A protein surface that mixes charged side chains, hydrophobic patches and exposed strand backbone asks a binder for several kinds of chemistry within a small area. The site here is such a surface, on a two-component system response regulator from Lewinellaceae (possibly a single domain of it), and the binder is a nanobody. Nothing was measured in the laboratory: all structures and binding effects are computed predictions.

Target sequence: MYTNQILLAEDDTTDAEFFRRALSRLDSPPELVWCKNGVEALEGLATYSETASLPRLAILDIKMPGMSGLEVLEKLKSDARTKDMPVIIMSSSDEPQDIARAYDYGANGYLVKPSRFQDLRELVGSINYFWIKTNRLRPASS

Starting nanobody: QVQLVESGGGLVQVGGSLRLSCVVSGSAGFHNSVGWYRQAPGKRREMVADIYYAGDADYAGSVKGRFTISRDNAKKTSYLQMNNVKPEDTGVYYCRLSGIPPYWGQGTQVTVSS

Predicted complex (target, then binder):
């Protein structure tokens, strides 16, 4: 079952707060669940098997201390319980090799972080419109 | 394993004050939003107040100006200061930490006597 939530894995407090503030300006936004690193993101999602609850979208930064966003992505897409959950990368990197690796590991999208808050607001609005409002998630079997 | 433990509930006279505390322990980071919800007998659990890591807060209209939520990130503790309480504030107060799914405490009873 998918909750009306976005999981954000982001180690930079400022970036996480900017995303939260951009999201809060929308009408009836999803709840943001912020994880400061990849281990925390996987642990937060590990309760899924007990409650059958996943966020409608996970957004991962690549560069985080310890477990990278690409490692988290690979784990989520290789696990039958989470592989159908949309996972997008949001990173300061626009290097082709980072983009290619993300898609090789099954990313549903790759977004380059804007440096300006107004541009972030527009991006977050687009994320909400497509991934939360418009996109159809795979139905839960039985 | 995340645990939320509320304390500070009890009996309070109309117009009085009460301070609730919620201590969060375990592996989950206390950097997400933490809030207080309440449930009166026969009613749905409703949001009372919510506070973000940076300290900005949201309140239900019925408590705005009377209740104040705060957080101490070093102690992993949230506080709800309830002032000028009214009979309709009676209920079980639950601490909530954002998560997937959210984490809930067991609740603490607040009873406002006339």
């Amino acid at each position: 079952m998918y909750t009306n939530q976005i999981l954000l894995a982001e180690d930079d407090t400022t970036d996480a707060e900017f995303f939260r503030r951009a999201l809060s300006r929308l009408d009836s936004p999803p709840e943001l669940v912020w994880c400061k690193n990849g281990v925390e993101a996987l642990e937060g999602l590990a309760t899924y098997s007990e409650t059958a609850s996943l966020p409608r979208l996970a957004i991962l930064d690549i560069k985080m201390p310890g477990m990278s966003g690409l490692e988290v992505l690979e784990k989520l897409k290789s696990d039958a319980r989470t592989k159908d959950m949309p996972v997008i990368i949001m990173s300061s990197s626009d290097e082709p090799q980072d983009i290619a690796r993300a898609y090789d590991y099954g990313a549903n999208g790759y977004l380059v972080k804007p440096s300006r808050f107004q541009d972030l607001r527009e991006l977050v609005g687009s994320i909400n419109y497509f991934w939360i409002k418009t996109n159809r998630l795979r139905p839960a079997s039985s | 394993q995340v645990q939320l433990v509320e304390s500070g509930g009890g009996l309070v006279q109309v117009g009085g004050s009460l301070r609730l505390s919620c201590v969060v322990s375990g592996s989950a980071g206390f950097h997400n939003s933490v809030g207080w919800y309440r449930q009166a007998p026969g009613k749905r659990r409703e949001m009372v107040a919510d506070i973000y890591y940076a300290g900005d807060a949201d309140y239900a209209g019925s408590v705005k100006g009377r209740f104040t939520i705060s957080r101490d990130n070093a102690k992993k503790t949230s506080y709800l200061q309830m002032n000028n309480v009214k009979p309709e504030d009676t209920g079980v107060y639950y601490c909530r930490l954002s998560g997937i799914p959210p984490y809930w405490g067991q609740g603490t009873q607040v009873t406002v006597s006339s």

Numbering runs sequentially along each chain and follows no antibody scheme. In the starting model, the binder's CDR1 loop lays H31 and N32 against the strand around target W34. CDR2 brings Y52 and D56 to target R20, and Y53 to target T13 and W34. In CDR3, R96 and S98 meet target E31, G99 bonds to target Q5, and I100 rests on a hydrophobic patch. Each candidate is made from the template, the best design so far, and compared with it. Mutations are always in the binder.

## Candidate 1: S33I/S98K

After S33I/S98K, does the nanobody bind more or less avidly? Far less avidly, by prediction, so the template stays. S33 in CDR1 only grazes target E31, while S98 hydrogen-bonds to it. Lysine might seem a natural partner for glutamate, but the mutant cannot be placed reliably on the target. Crowding near E31 is plausible, though neither mutation can be singled out.

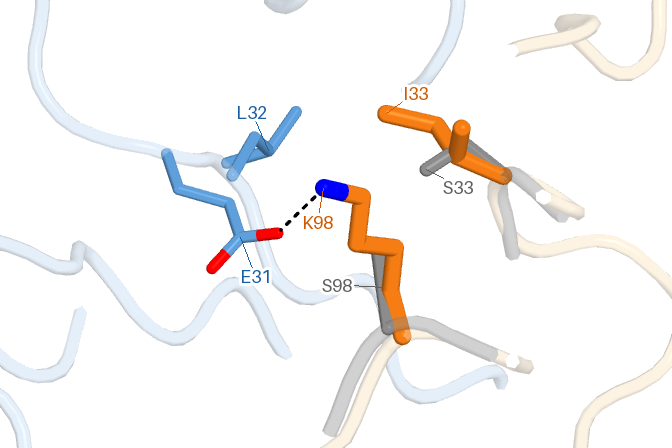
S33I/S98K beside target E31 and L32, with old side chains in gray, new ones in orange and target residues in blue. Each close-up shows one of several predicted models, with close polar atoms joined by dashes; a bond that most other predictions lack is treated as absent in the text.

## Candidate 2: N32D/G99P

N32D/G99P: keep or toss? Toss; predicted binding is far worse. N32 lies against target V33 and W34 and hydrogen-bonds to the W34 backbone, while the G99 backbone bonds to target Q5. Aspartate lacks asparagine's side-chain donor, and proline restricts the backbone and removes its NH. Either could matter, but no dependable model of the complex emerges to show which.

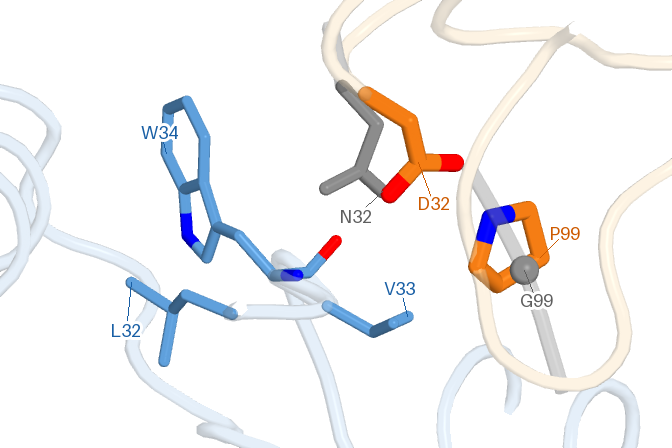
N32D/G99P laid onto the template's pose, near target L32, V33 and W34.

## Candidate 3: S27L/N32I

What would you expect S27L/N32I to do to binding? It is predicted to weaken it greatly, and the pair is dropped. S27 in CDR1 has no steady target contact, whereas N32 bonds to the backbone of target W34, which an isoleucine side chain cannot do. Suspicion therefore falls on N32I, although the mutations come together and the mutant's placement is uncertain.

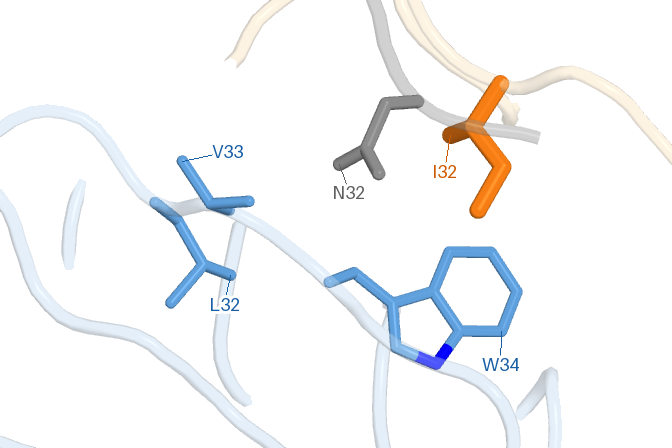
N32I laid onto the template's pose, beside target L32, V33 and W34.

## Candidate 4: G99N

Does the nanobody bind better with G99N? No, far worse in the prediction, and glycine stays. G99 bonds to target Q5 through its backbone, which asparagine could in principle also do, yet the mutant finds no convincing bound position. A polar side chain of this size may fit poorly where CDR3 approaches the target so closely.

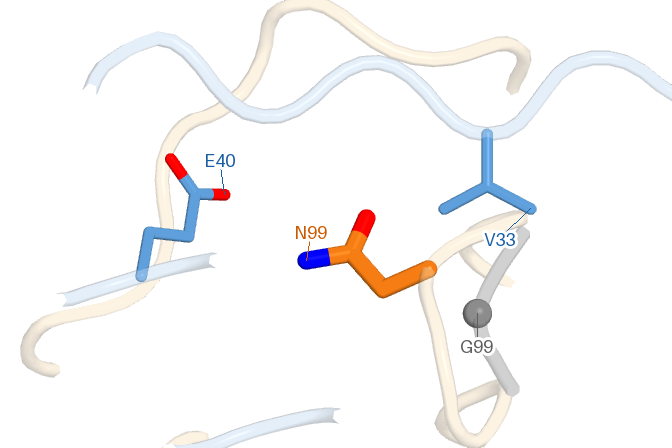
G99N with target V33 and E40.

## Candidate 5: Y53F

After Y53F, is binding tighter or looser? Apparently neither; computed binding is about the same, and the template keeps tyrosine. Both rings lie against target T13 and W34, suggesting that the hydroxyl adds little. In CDR3, I100 loses a backbone hydrogen bond to target T47 and P101 leaves target T51, without evident net cost.

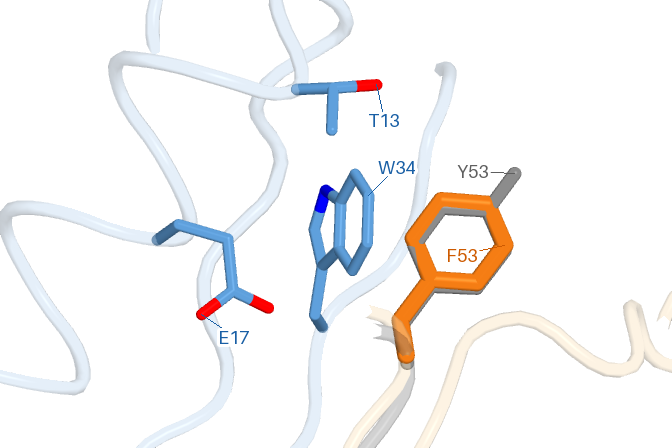
Y53F with target T13, E17 and W34.

## Candidate 6: S98A

S98A: keep or toss, as far as binding goes? Keep; predicted binding improves, and this becomes the template. Serine's hydrogen bond to target E31 gives way to a glancing contact, and the I100 backbone bond to target T47 also goes. These losses do not explain the gain. Perhaps the hydroxyl's bond does not repay the cost of taking it out of water, or alanine favors a useful loop shape.

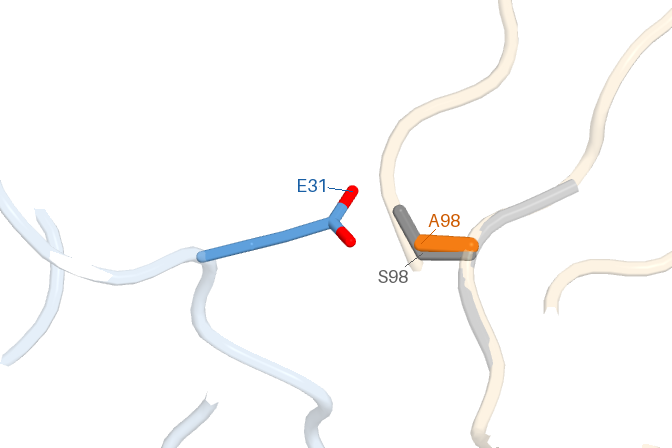
S98A beside target E31.

## Candidate 7: R96H

What, if anything, should R96H do to binding strength? The prediction is a large loss, so arginine stays. Its salt bridge to target E31 becomes a hydrogen bond from the shorter, mostly neutral histidine. Binder A98 now sits against E31 but does not compensate, which suggests that arginine's charge and reach are what count.

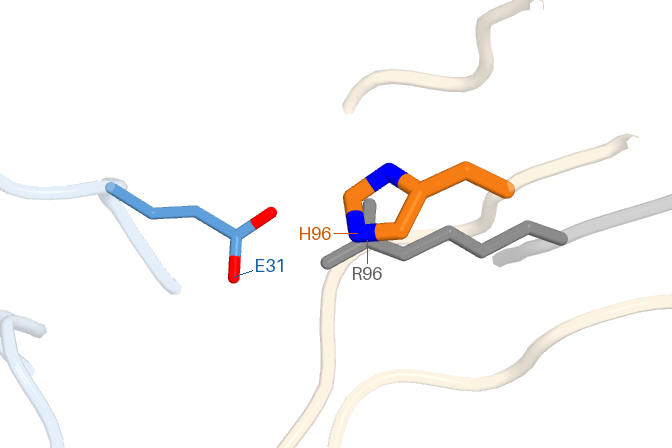
R96H beside target E31.

## Candidate 8: I100V

Is the target bound better with I100V? No, modelled binding is worse, and isoleucine is retained. I100 covers target L7, V33, L54 and P55. Valine, one carbon smaller, keeps the others but no longer reaches L7, so the likely cost is a less completely filled hydrophobic patch.

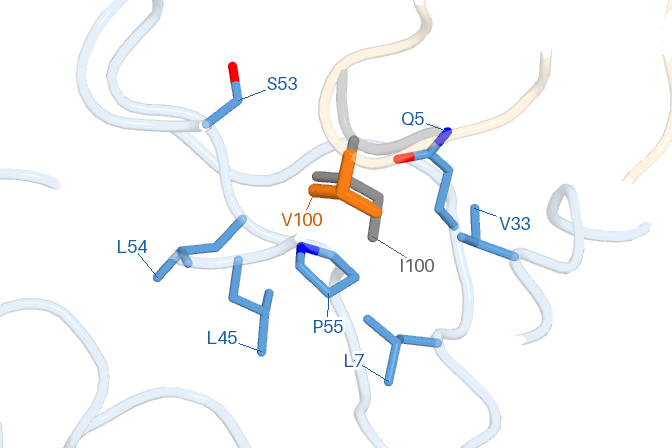
I100V among target residues including L7, V33, L54 and P55.

## Candidate 9: H31E

After H31E, does the nanobody hold on more or less avidly? Much less avidly, the prediction says, and the template stands. H31 rests against target W34 and K36 and hydrogen-bonds to the W34 backbone and to target E40. Glutamate keeps the packing but loses those bonds and puts negative charge near E40. Any attraction to K36 seems too small to offset this.

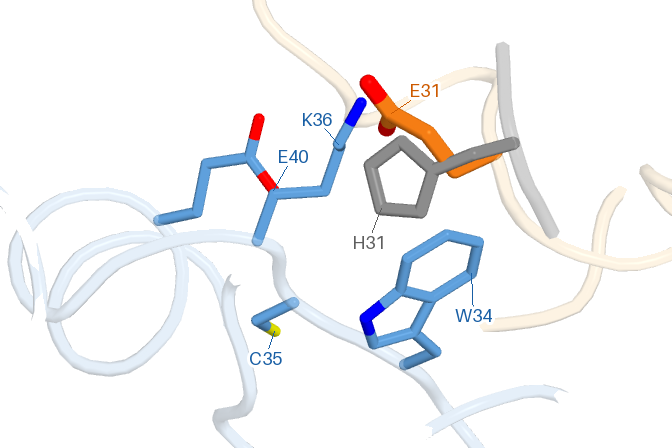
H31E with target W34, C35, K36 and E40.

## Candidate 10: D56Y

D56Y: keep or discard? Discard; computed binding falls sharply. D56 in CDR2 forms a salt bridge with target R20 while lying near the like charge of target E17. Tyrosine only brushes both. Losing the salt bridge apparently outweighs any relief from repulsion, and the ring gains no real packing in return.

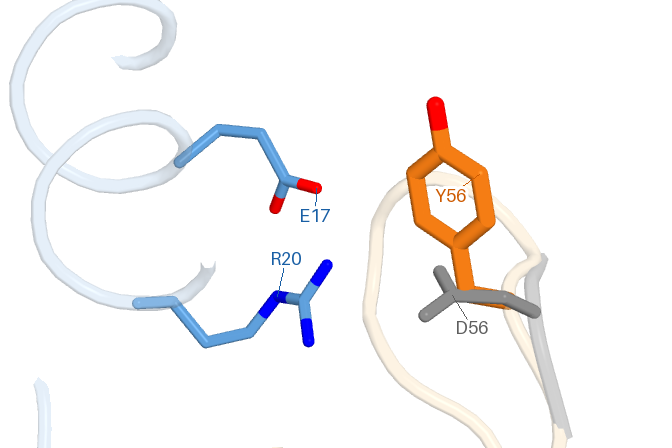
D56Y with target E17 and R20.

## Candidate 11: Y53H

What effect on binding would you expect from Y53H? Probably none; the prediction is about the same, and the template is unchanged. Histidine stays against target W34 but gives up tyrosine's contact with target T13. Together with Y53F, this suggests that several kinds of ring serve beside W34.

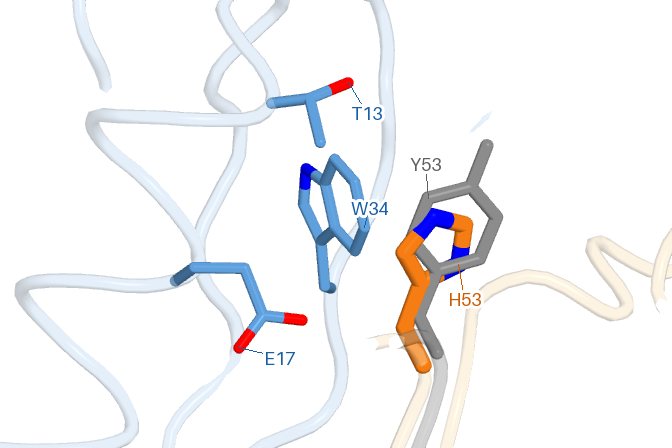
Y53H with target T13, E17 and W34.

## Candidate 12: G99I/I100L

Does the nanobody bind better with G99I/I100L? No, it is predicted to bind worse, and neither mutation is kept. I99 loses the backbone bond to target Q5 and merely skims target V33. L100 keeps target L7, V33 and P55, trading L54 for G44, L45 and Y48, while binder P101 reaches target T47. Elsewhere, N32 slips off target V33 and Y53 off target W34. The new CDR3 contacts may come at the expense of the other loops, though the two mutations cannot be judged separately.

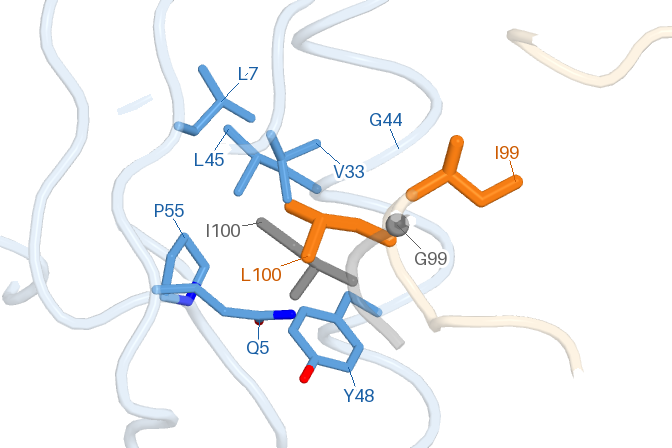
G99I/I100L among target Q5, L7, V33, G44, L45, Y48 and P55.

## Candidate 13: A28S/G99A

After A28S/G99A, is the target held more or less avidly? More avidly, by prediction, and both mutations join S98A in the template. A28 in CDR1 has no steady contact, while S28 lightly touches target E40. A99 preserves glycine's backbone bond to target Q5. So small a change in contacts explains little. Alanine may steady CDR3 by limiting its flexibility, but the credit could belong to either mutation or both.

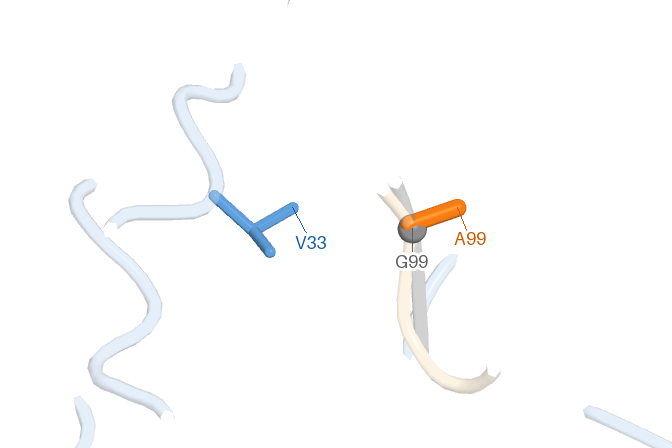
G99A beside target V33.

## Candidate 14: D56T

D56T: keep or toss? Toss; expected binding worsens. Threonine is close to aspartate in size but uncharged, so the salt bridge to target R20 disappears, leaving only faint contact with R20 and target E17. Since small and large neutral replacements both fall short, the negative charge probably matters.

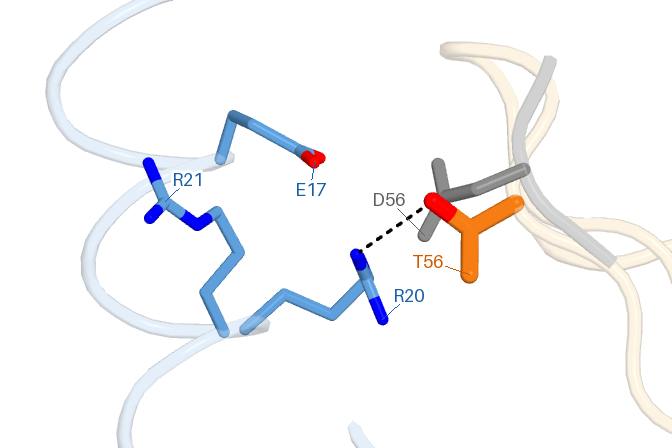
D56T with target E17, R20 and R21.

## Candidate 15: N32S

How would you expect N32S to affect binding strength? It is predicted to weaken it, so asparagine stays. Serine still bonds to the backbone of target W34 but loses the packing against target V33 and W34. Neighboring H31 loses its own bond to that backbone, although A98 gains contact with target E31. Asparagine's extra length may help seat CDR1 along the strand.

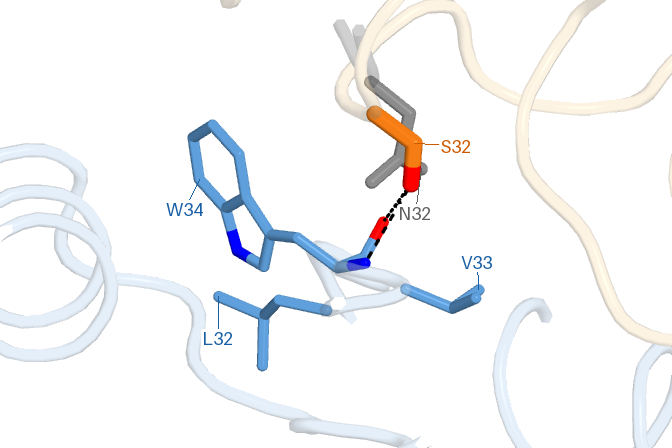
N32S with target L32, V33 and W34.

## Candidate 16: H31Y/Y52L

Does binding improve with H31Y/Y52L? No, it is far worse in the model, and the template stands. Y31 lies along target W34, C35 and K36 and still bonds to target E40, but its bond to the target backbone shifts from W34 to K36. L52, like tyrosine, rests on target R20. Meanwhile Y53 leaves target T13 and W34, and I100 loses a contact it makes in the template with target S53. The pair may shift the whole nanobody, and neither mutation is tested alone.

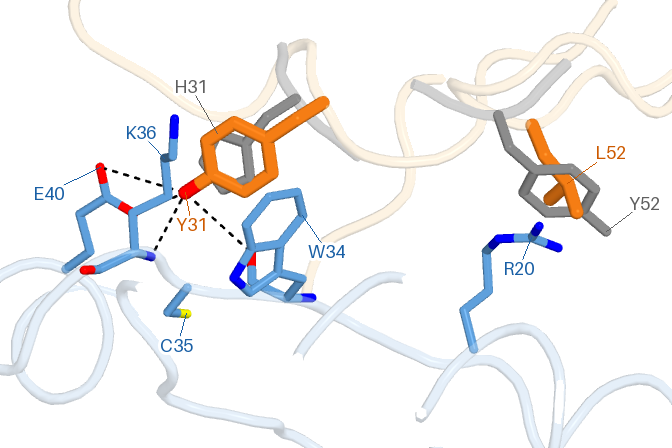
H31Y/Y52L with target R20, W34, C35, K36 and E40.

## Candidate 17: I100Q

After I100Q, does the nanobody bind more or less avidly? Far less avidly, as computed, so isoleucine stays. I100 contacts target L7, V33, S53, L54 and P55. Glutamine keeps L54 and P55 and hydrogen-bonds to the S53 backbone, but abandons L7 and V33, while binder Y53 comes away from target T13 and W34. A polar bond seems a poor exchange for covering this hydrophobic surface.

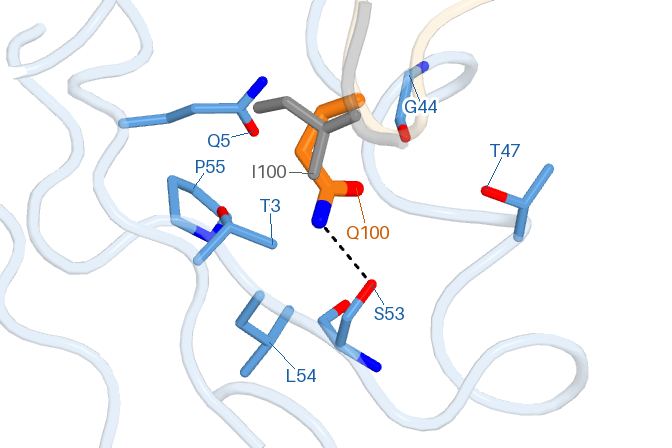
I100Q among target residues including Q5, S53, L54 and P55.

## The resulting design and its interface

The best design overall is candidate 13, which carries A28S/S98A/G99A. It is predicted to bind far better than the starting nanobody, with moderate confidence in the modelled interface.

Final sequence: QVQLVESGGGLVQVGGSLRLSCVVSGSSGFHNSVGWYRQAPGKRREMVADIYYAGDADYAGSVKGRFTISRDNAKKTSYLQMNNVKPEDTGVYYCRLAAIPPYWGQGTQVTVSS

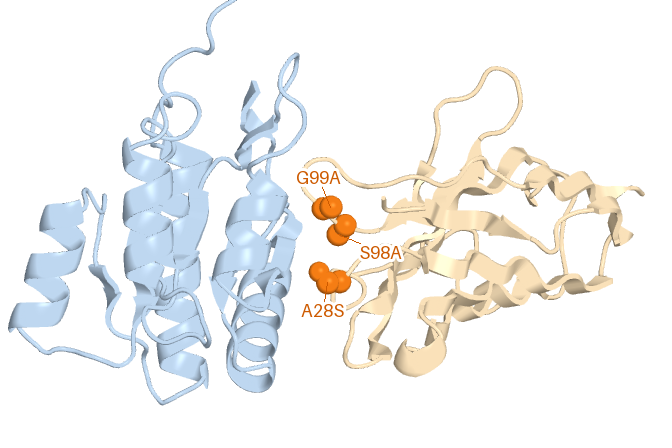
The whole final complex, with the target in pale blue, the binder in pale orange and the side chains of A28S/S98A/G99A as orange spheres.

The predictions favor a binder that hydrogen-bonds to the backbone of target W34, pairs with the nearby charges and covers the hydrophobic patch. In CDR1, that means histidine at 31, which also bonds to target E40, and asparagine at 32, which both bonds and packs. The favored charges are aspartate at 56 for target R20 and arginine at 96 for target E31. Isoleucine at 100 spans the patch from target L7 to P55, while position 53 accepts tyrosine, phenylalanine or histidine against target W34.

Small side chains suit the CDR3 positions between R96 and I100. Alanine is favored over serine at 98, and alanine at 99, tested only alongside S28, preserves the bond to target Q5. The predictions argue against an acid at 31, serine at 32, neutral replacements at 56 or 96, and a smaller or polar residue at 100. Larger side chains at 98 and 99 also look best avoided, although only G99N tests this on its own.